# Nanobody design against the ATP-binding subunit of a taurine ABC transporter

This site poses a problem of mixed chemistry. On the ATP-binding component of the taurine ABC transporter, hydrophobic side chains lie among charged residues and exposed backbone groups, spread over loops, strands and helices. A binder has to cover the greasy surface without leaving buried polar groups unpaired.

Target sequence: MSDEPLIEYREVGRRFSSRAGVVTACEQVNLTVRAGEFLAVVGPSGCGKSTLLNMAAGLLAPTSGQVFYRGAPVPIPNTDVGYLTQRDTLLPWRTVEDNVAMALELRGQSRAQRHKVAHAWLARIGLAGFEKSYPAQLSGGMRRRACLARTLAYEPETILMDEPFGALDAQLRLVMHDELLKLWTGTRKTMVFVTHDLAEALTLADRVAVFSARPGRIKAIETVDLPRPRDVFRIRFDPQFGALHDRLWSYLEASVRGDVMVN

Starting nanobody (VHH): QVQLVESGGGLVQAGGSLRLSCAASGYTRSLLVMGWYRQAPGKERELVAGIIWSDGDTYYADSVKGRFTISRDNAKNTVYLQMNSLKPEDTAVYYCAAQLSVLLSINYWGQGTQVTVSS

Folding the sequences together gives this model.
């Protein structure tokens, strides 16, 4: 893991205009992500977590402060990252297999090679037998998994994920956690993901950044000193896991209770 | 920053034609995919036509095949939708959409242009 920041948020704030007035999503955010690091971001709904990912992807400019990628201003958009948003972006006129395979065209692989890789990924995410289906023939959860497969199959050097496992049942979620860690361990890609699930954050990440209620600020950054490789199926029984979970919950509970109950 | 500006909508008699255009700007990389969606009142937004920027591969919804043609001008970063033999059922707000990378799971949208086909 490099000490040099790959992504840097420097005194970042963002405001949005709405019919109800100006809403400040986040303010004075200072955060770095090192190359090869797995960072999780947790916090209350609406606290600006997705806003940070959008900035790193070059989809949204900060209202104040600056965001840097590899030491330079973030490109518009940042096509050097894979970004799995909460929205379904499968091409509706392509099969699921072709959608996943399309990411590999950038690698110069033959059609046969691309389809072989796409087929294998679809099996891993529980879509075996749906290779020739079109997105309209899939449930929302199945389309979400196909989007995950597309991103993971490309294996970008930097991966941003916004609640990537929220649509999955518990068993499949664990399988996907395991697949993500296998990819990450073998390549040490830089990963940033937003989740509301503290157990998920602790299972996957090197660090967890905890955001306050809106306007979002960094409340804490916790190092997850659980040893790697992590057994996603058994890690929750480690006493250190429980202790870390309680500590993260205390930050979130204090933020929610304290902010709501402000005198 | 990324902007999609549609033009060419309007009122037309059934059987008539319109040509929509959409210019893309405000990005530092090349386009990947552009397309047209439409939304009639009370209905969900549906894809009408799409084009892959690099090779010109096109798609059309069954409801418009043979009547609509999507094309592009690479130099102007502009996509066109030629709509012929228009029917009242084609009445909708037409939205331009673009993807700049398959890895960025997001569509950029224009503000839309109204197409009204009278009988």
């Amino acid at each position: 893991m490099s000490d040099e920041p790959l992504i840097e948020y420097r005194e970042v704030g963002r405001r949005f205009s709405s019919r109800a007035g100006v809403v400040t999503a986040c303010e004075q955010v200072n955060l770095t992500v090192r190359a090869g690091e797995f960072l999780a971001v947790v916090g209350p709904s609406g606290c600006g977590k997705s806003t940070l990912l959008n900035m790193a992807a070059g989809l949204l400019a900060p209202t104040s402060g600056q965001v840097f990628y590899r030491g330079a201003p973030v490109p518009i958009p940042n096509t050097d990252v894979g970004y799995l948003t909460q929205r379904d972006t499968l091409l509706p006129w392509r099969t699921v297999e072709d959608n996943v395979a399309m990411a590999l065209e950038l690698r110069g692989q033959s059609r046969a090679q691309r389809h072989k890789v796409a087929h294998a990924w679809l099996a891993r995410i529980g879509l075996a037998g749906f290779e020739k289906s079109y997105p309209a023939q899939l449930s929302g959860g199945m389309r979400r998994r196909a989007c995950l497969a597309r991103t993971l199959a490309y294996e970008p050097e930097t991966i941003l994920m916004d609640e990537p496992f929220g649509a999955l049942d518990a068993q499949l979620r664990l399988v996907m956690h395991d697949e993500l860690l296998k990819l990450w361990t073998g390549t040490r890609k830089t990963m940033v993901f937003v989740t509301h699930d503290l157990a998920e954050a602790l299972t996957l990440a090197d660090r967890v950044a905890v955001f306050s209620a809106r306007p979002g600020r960094i409340k804490a950054i916790e190092t997850v000193d659980l040893p790697r490789p992590r057994d996603v199926f058994r890690i929750r029984f480690d006493p250190q896991f429980g202790a870390l979970h309680d500590r993260l919950w205390s930050y979130l509970e204090a933020s929610v209770r304290g902010d709501v109950m402000v005198n | 920053q990324v902007q999609l500006v549609e033009s060419g909508g309007g009122l037309v008699q059934a059987g008539g034609s319109l040509r929509l255009s959409c210019a893309a700007s405000g990005y530092t990389r090349s386009l990947l995919v552009m397309g047209w969606y439409r939304q009639a009142p009370g209905k969900e937004r549906e894809l009408v036509a799409g084009i892959i920027w690099s090779d010109g591969d096109t798609y059309y919804a069954d409801s418009v095949k043979g009547r609509f043609t999507i094309s592009r001008d690479n130099a102007k970063n502009t996509v066109y939708l030629q709509m012929n033999s228009l029917k009242p059922e084609d009445t909708a707000v037409y939205y331009c959409a673009a993807q700049l990378s398959v890895l960025l799971s997001i569509n950029y949208w224009g503000q839309g242009t109204q197409v009204t086909v009278s009988s």

All structures and binding effects here are computed, not measured. Numbering is sequential along each chain, with no antibody scheme. Swaps are always in the binder, and target residues are labelled as such. Each mutant is compared with the baseline, the best design so far.

## 1. Y59V/L103M

Y59V/L103M reduces predicted binding. In the baseline, Y59 in CDR2 rests against target W93, while L103 in CDR3 nestles among target V81, Y154 and P156. The mutant cannot be placed reliably, so the cost may come from losing the ring, reshaping the leucine, or both.

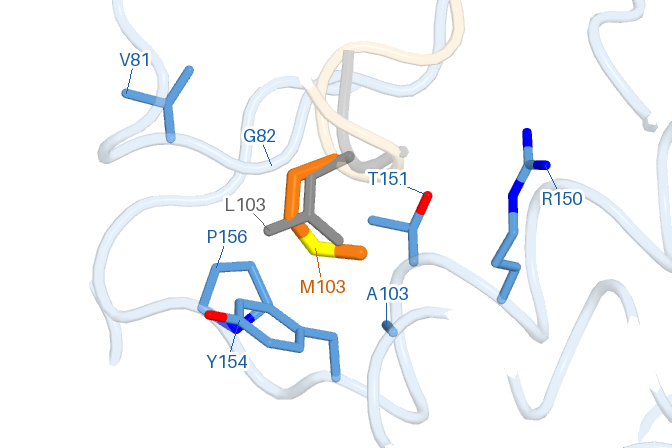
L103M near target V81, Y154 and P156, with the old side chain gray, the new one orange and target residues blue. Throughout, dashed lines are the polar contacts of just the one model drawn; some don't hold up in repeat predictions, and the text doesn't count them.

## 2. Y59F/L100R

The Y59F/L100R mutant ranks lower, and its binding mode is uncertain. Phenylalanine preserves the ring at 59, whereas arginine puts a charge where CDR3's L100 touches target P77. That makes L100R the likelier cause.

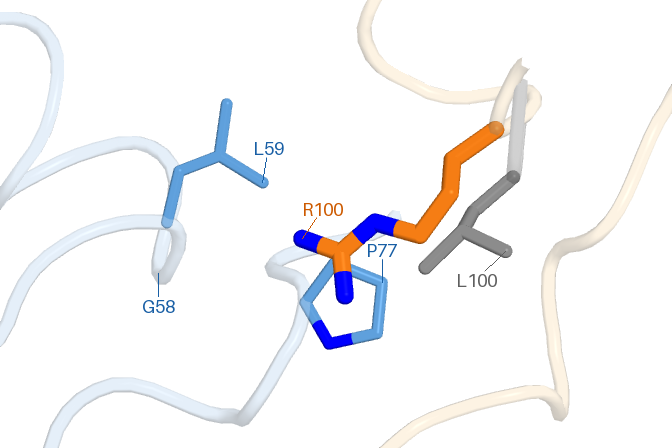
L100R beside target L59 and P77.

## 3. D57W/S105Y

D57W/S105Y is expected to give a weaker binder. D57 in CDR2 forms a salt bridge with target R94, and S105 in CDR3 hydrogen-bonds to target Y83 and T85. Bulky aromatics could disrupt either polar site, but there is no dependable model of the mutant complex to show which.

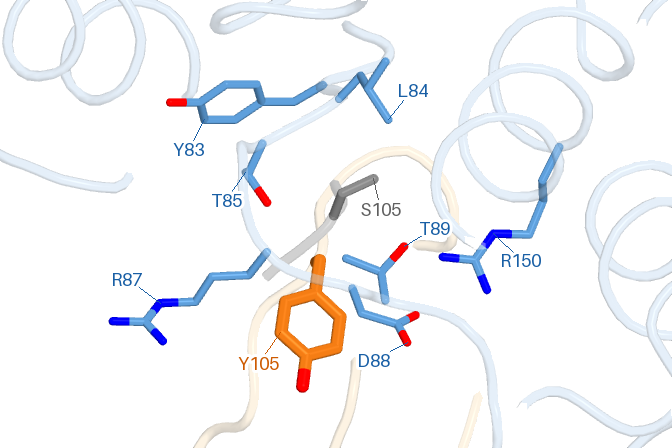
S105Y among target Y83, T85, T89 and R150.

## 4. Y59L/V102W

With Y59L/V102W, predicted binding is weaker, and no clear pose emerges. Position 59 loses the ring facing target W93. Tryptophan may also be too large for the place V102 occupies against target M102, A103 and R150.

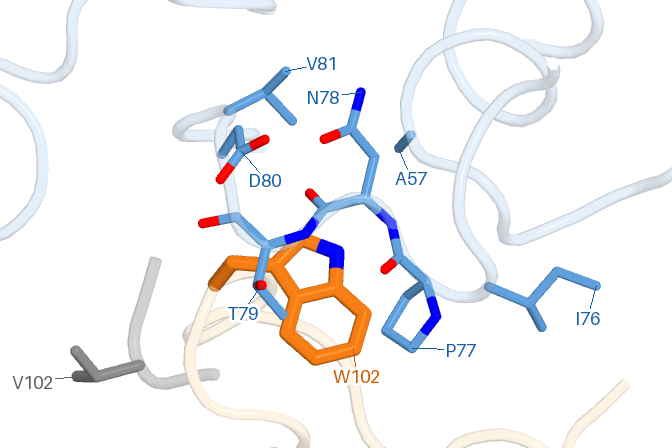
V102W overlaid on the baseline pose, with target I76, P77, T79 and V81.

## 5. Y27L/L103K

Y27L/L103K is predicted to be harmful. Y27 in CDR1 only grazes target I76 and P77, whereas L103 has hydrophobic neighbours and a backbone bond to target Y83. Burying a lysine there is plausibly costly, though the mutant's placement is unresolved.

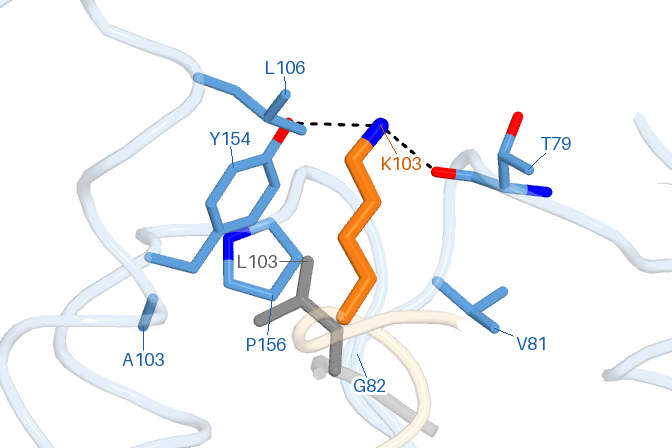
L103K near target V81, Y154 and P156.

## 6. Y59F

Y59F alone leaves predicted binding essentially unchanged, and the baseline keeps tyrosine. Either ring lies against target W93, so the hydroxyl appears dispensable. This also points to L100R as the problem in mutant 2.

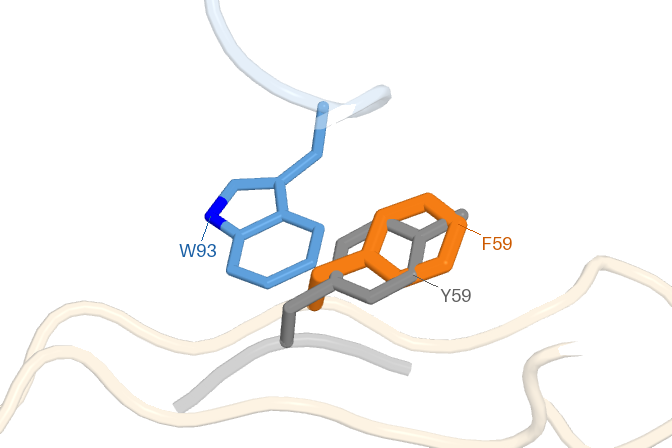
Y59F beside target W93.

## 7. L32F

L32F greatly improves predicted binding and enters the baseline. Leucine at this CDR1 position reaches target M102, while phenylalanine spans both target L91 and M102, probably covering the hydrophobic patch more fully. Elsewhere, I52 meets target W93, V102 meets target L106 and D55 pairs with target R94, although R29 loses its salt bridge to target D80.

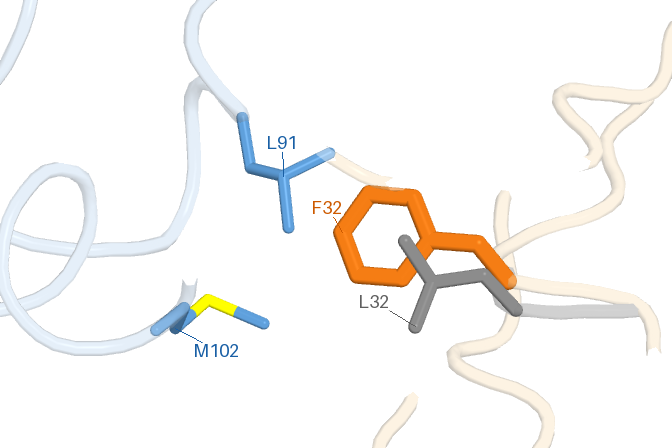
L32F with target L91 and M102.

## 8. Y59K/V102D

Y59K/V102D ranks far lower and yields no trustworthy pose. Both swaps put charge at nonpolar contacts: Y59 with target W93, and V102 with target A103 and L106. Stripping water from those charges is a likely penalty.

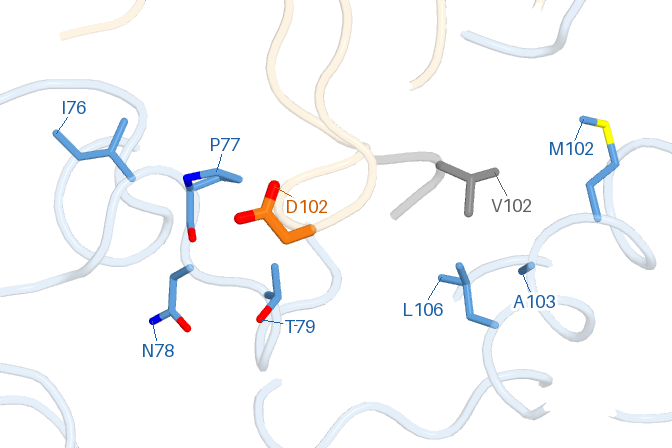
V102D overlaid on the baseline pose, with target M102, A103 and L106.

## 9. L103S/L104D

Predicted binding is much weaker with L103S/L104D. The two CDR3 leucines cover target Y154, P77 and Y83. Serine instead sits by target G82 and bonds to the backbone of target Y83, while aspartate lies against target L59. Lost hydrophobic burial probably matters, and D55 also loses its salt bridge to target R94.

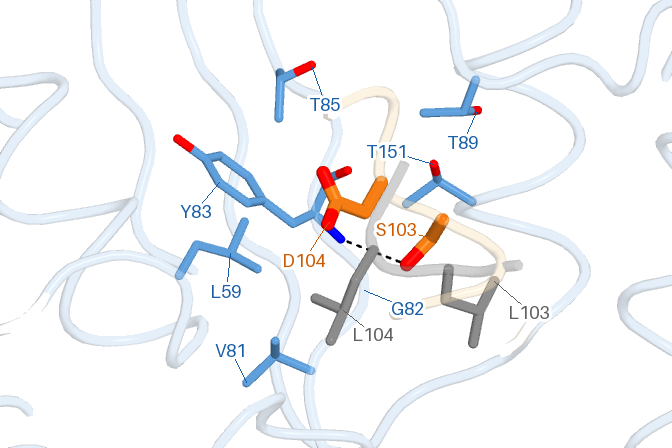
L103S/L104D with target L59, G82 and Y83.

## 10. V102I

V102I reduces predicted binding. Valine touches target A103 and L106, whereas isoleucine touches target A103 and R150. The extra carbon may fit awkwardly in this pose, but the contacts offer no clear explanation.

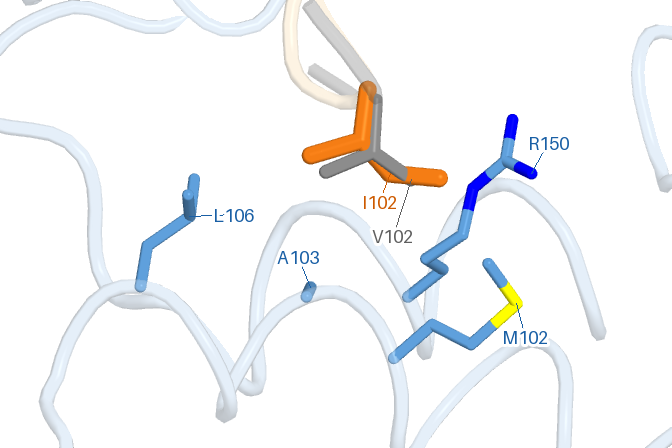
V102I among target A103, L106 and R150.

## 11. D57T

The D57T mutant is expected to be a weaker binder. Threonine gives up the salt bridge to target R94 and finds no lasting partner. Nearby, D55 also lets go of target R94, and I52 leaves target W93, suggesting that the aspartate helps seat CDR2 in this baseline.

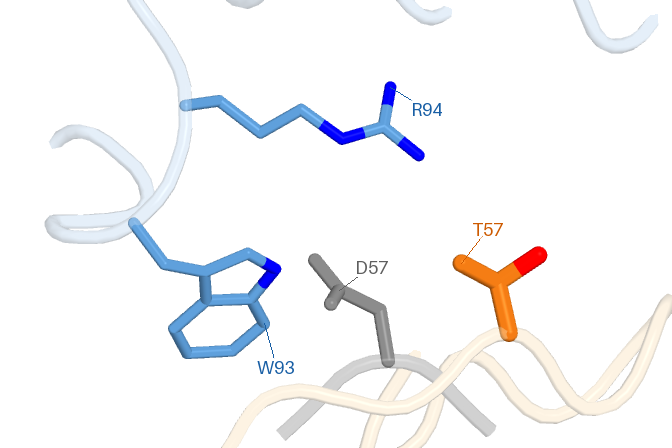
D57T near target W93 and R94.

## 12. S105D/Y108F

S105D/Y108F is predicted to be helpful, and both swaps are carried forward. In the outgoing baseline, S105 simply touches target T89. Aspartate adds a salt bridge to target R150, a hydrogen bond to target T89 and backbone bonds to target Y83 and T85. Position 108 contacts target L59 with either ring, so the aspartate probably supplies the gain, although it is not tested alone.

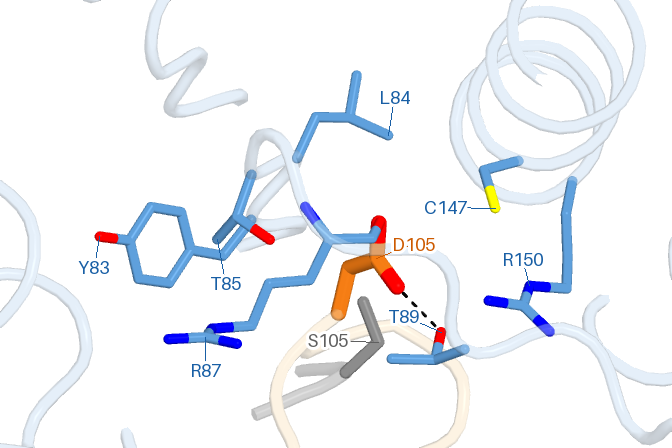
S105D with target Y83, T85, T89 and R150.

## 13. V102R/L104P

V102R/L104P ranks higher and becomes the baseline. The pose shifts, and these CDR3 positions change partners. Residue 102 leaves target A103, L106 and R150 for target T79 and Y154, while residue 104 moves from target P77 to target M102 and R150. Y27 settles against target P77 and T79, and L103 loses its backbone bond to target Y83. Proline may reshape the loop so that a long arginine fits, but neither swap can be credited separately.

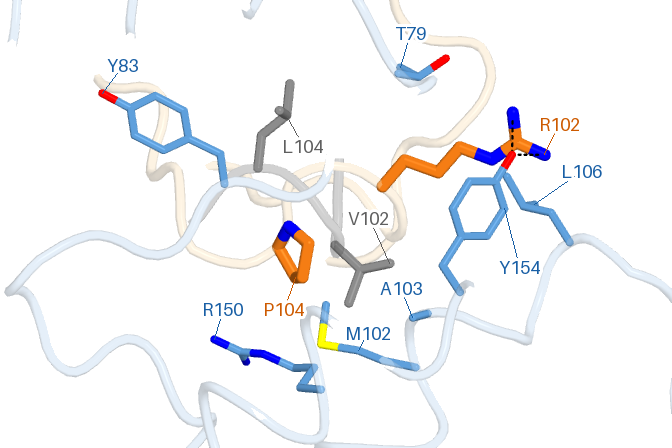
V102R/L104P with target T79, M102, R150 and Y154.

## 14. S101R/F108Y

S101R/F108Y sharply reduces predicted binding. In CDR3, arginine keeps serine's contact with target L106 and adds a salt bridge to target E105. However, F32 loses target E105, S30 loses target L106, and Y108 only brushes target L59. The new ion pair apparently cannot make up for the looser fit.

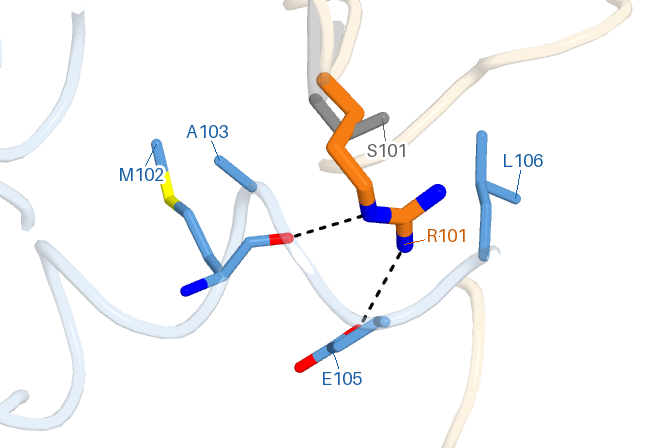
S101R beside target E105 and L106.

## 15. Y27Q/Y59F

Y27Q/Y59F is expected to give a much weaker binder. Glutamine keeps target P77 but loses target T79, while F59 still meets target W93. Q99's hydrogen bond to target T89 disappears, and D55 takes over target R94 from D57 while nearing the like-charged target E105. Since Y59F is predicted to be harmless in mutant 6, suspicion falls on Y27Q, though the baseline has changed.

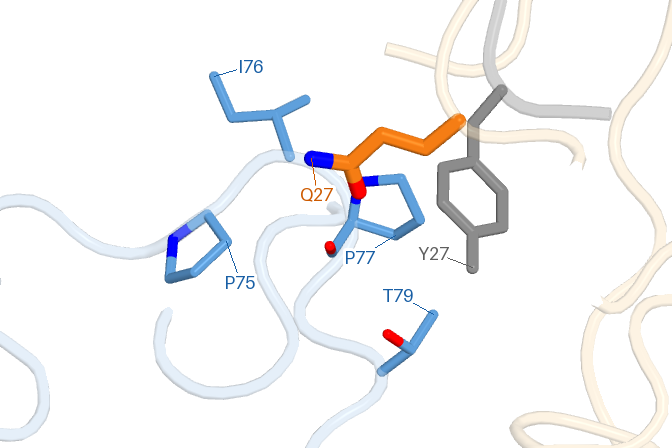
Y27Q near target P77 and T79.

## 16. F32L/S101G

With F32L/S101G, predicted binding is far weaker. Leucine contacts target M102 and L106 but no longer reaches target L91 or E105, and glycine only skims target A103 and L106. The result mirrors mutant 7, though added flexibility in CDR3 may contribute.

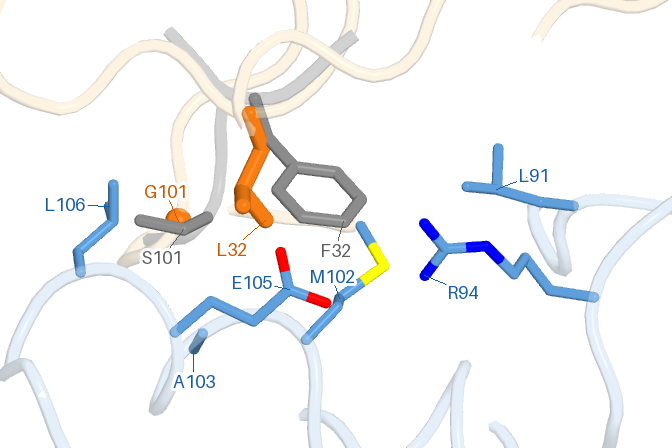
F32L/S101G with target L91, M102, E105 and L106.

## 17. L31I/N107L

L31I/N107L improves predicted binding, and both swaps are kept. Neither residue at 31 in CDR1 engages the target consistently. In CDR3, leucine rests against target T89, which asparagine hardly reaches. P104 gains a backbone hydrogen bond to that threonine and Q99 meets target M102, although the links from D57 to target R94 and from S54 to target E105 are lost. A closer fit around target T89 is a plausible cause, but an indirect effect of L31I cannot be excluded.

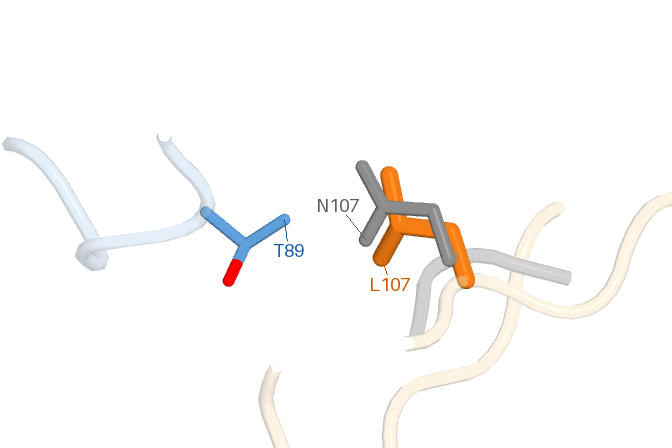
N107L beside target T89.

## What this target wants from a binder

The best design is mutant 17, which carries L31I/L32F/V102R/L104P/S105D/N107L/Y108F. It ranks far higher than the starting nanobody, and its interface is predicted with confidence.

Final sequence: QVQLVESGGGLVQAGGSLRLSCAASGYTRSIFVMGWYRQAPGKERELVAGIIWSDGDTYYADSVKGRFTISRDNAKNTVYLQMNSLKPEDTAVYYCAAQLSRLPDILFWGQGTQVTVSS

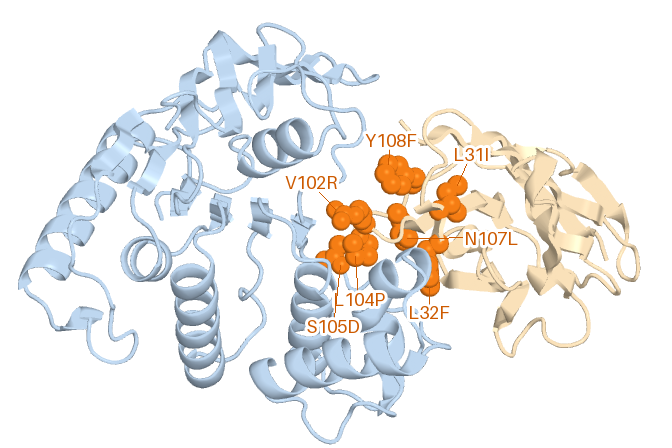
The final complex, with the target pale blue, the binder pale orange and the side chains changed from the start as orange spheres.

The predictions favor aromatic rings on the target's hydrophobic patches. The clearest case is F32 over target L91 and M102. Tyrosine or phenylalanine at 59 suits target W93, and Y27 appears useful against target P77 and T79 in the shifted pose.

In CDR3, they favor an aspartate at 105, paired with target R150 and T89, amid nonpolar residues: L103 on target V81, L107 on target T89, and I106 and F108 on target L59. R102 and P104 are supported only as a pair. In CDR2, D57 is preferred to threonine in the earlier pose, although its salt bridge is absent from the final model.

Designs rank lower when they lose the rings at 27, 32 or 59, make 103 polar, place aspartate at 102 or 104, or put arginine at 100 or 101. Most of that evidence comes from double swaps, so individual blame is tentative. Neither a conservative swap nor a new salt bridge guarantees a predicted gain: charge seems to help where it leaves the surrounding hydrophobic contacts intact.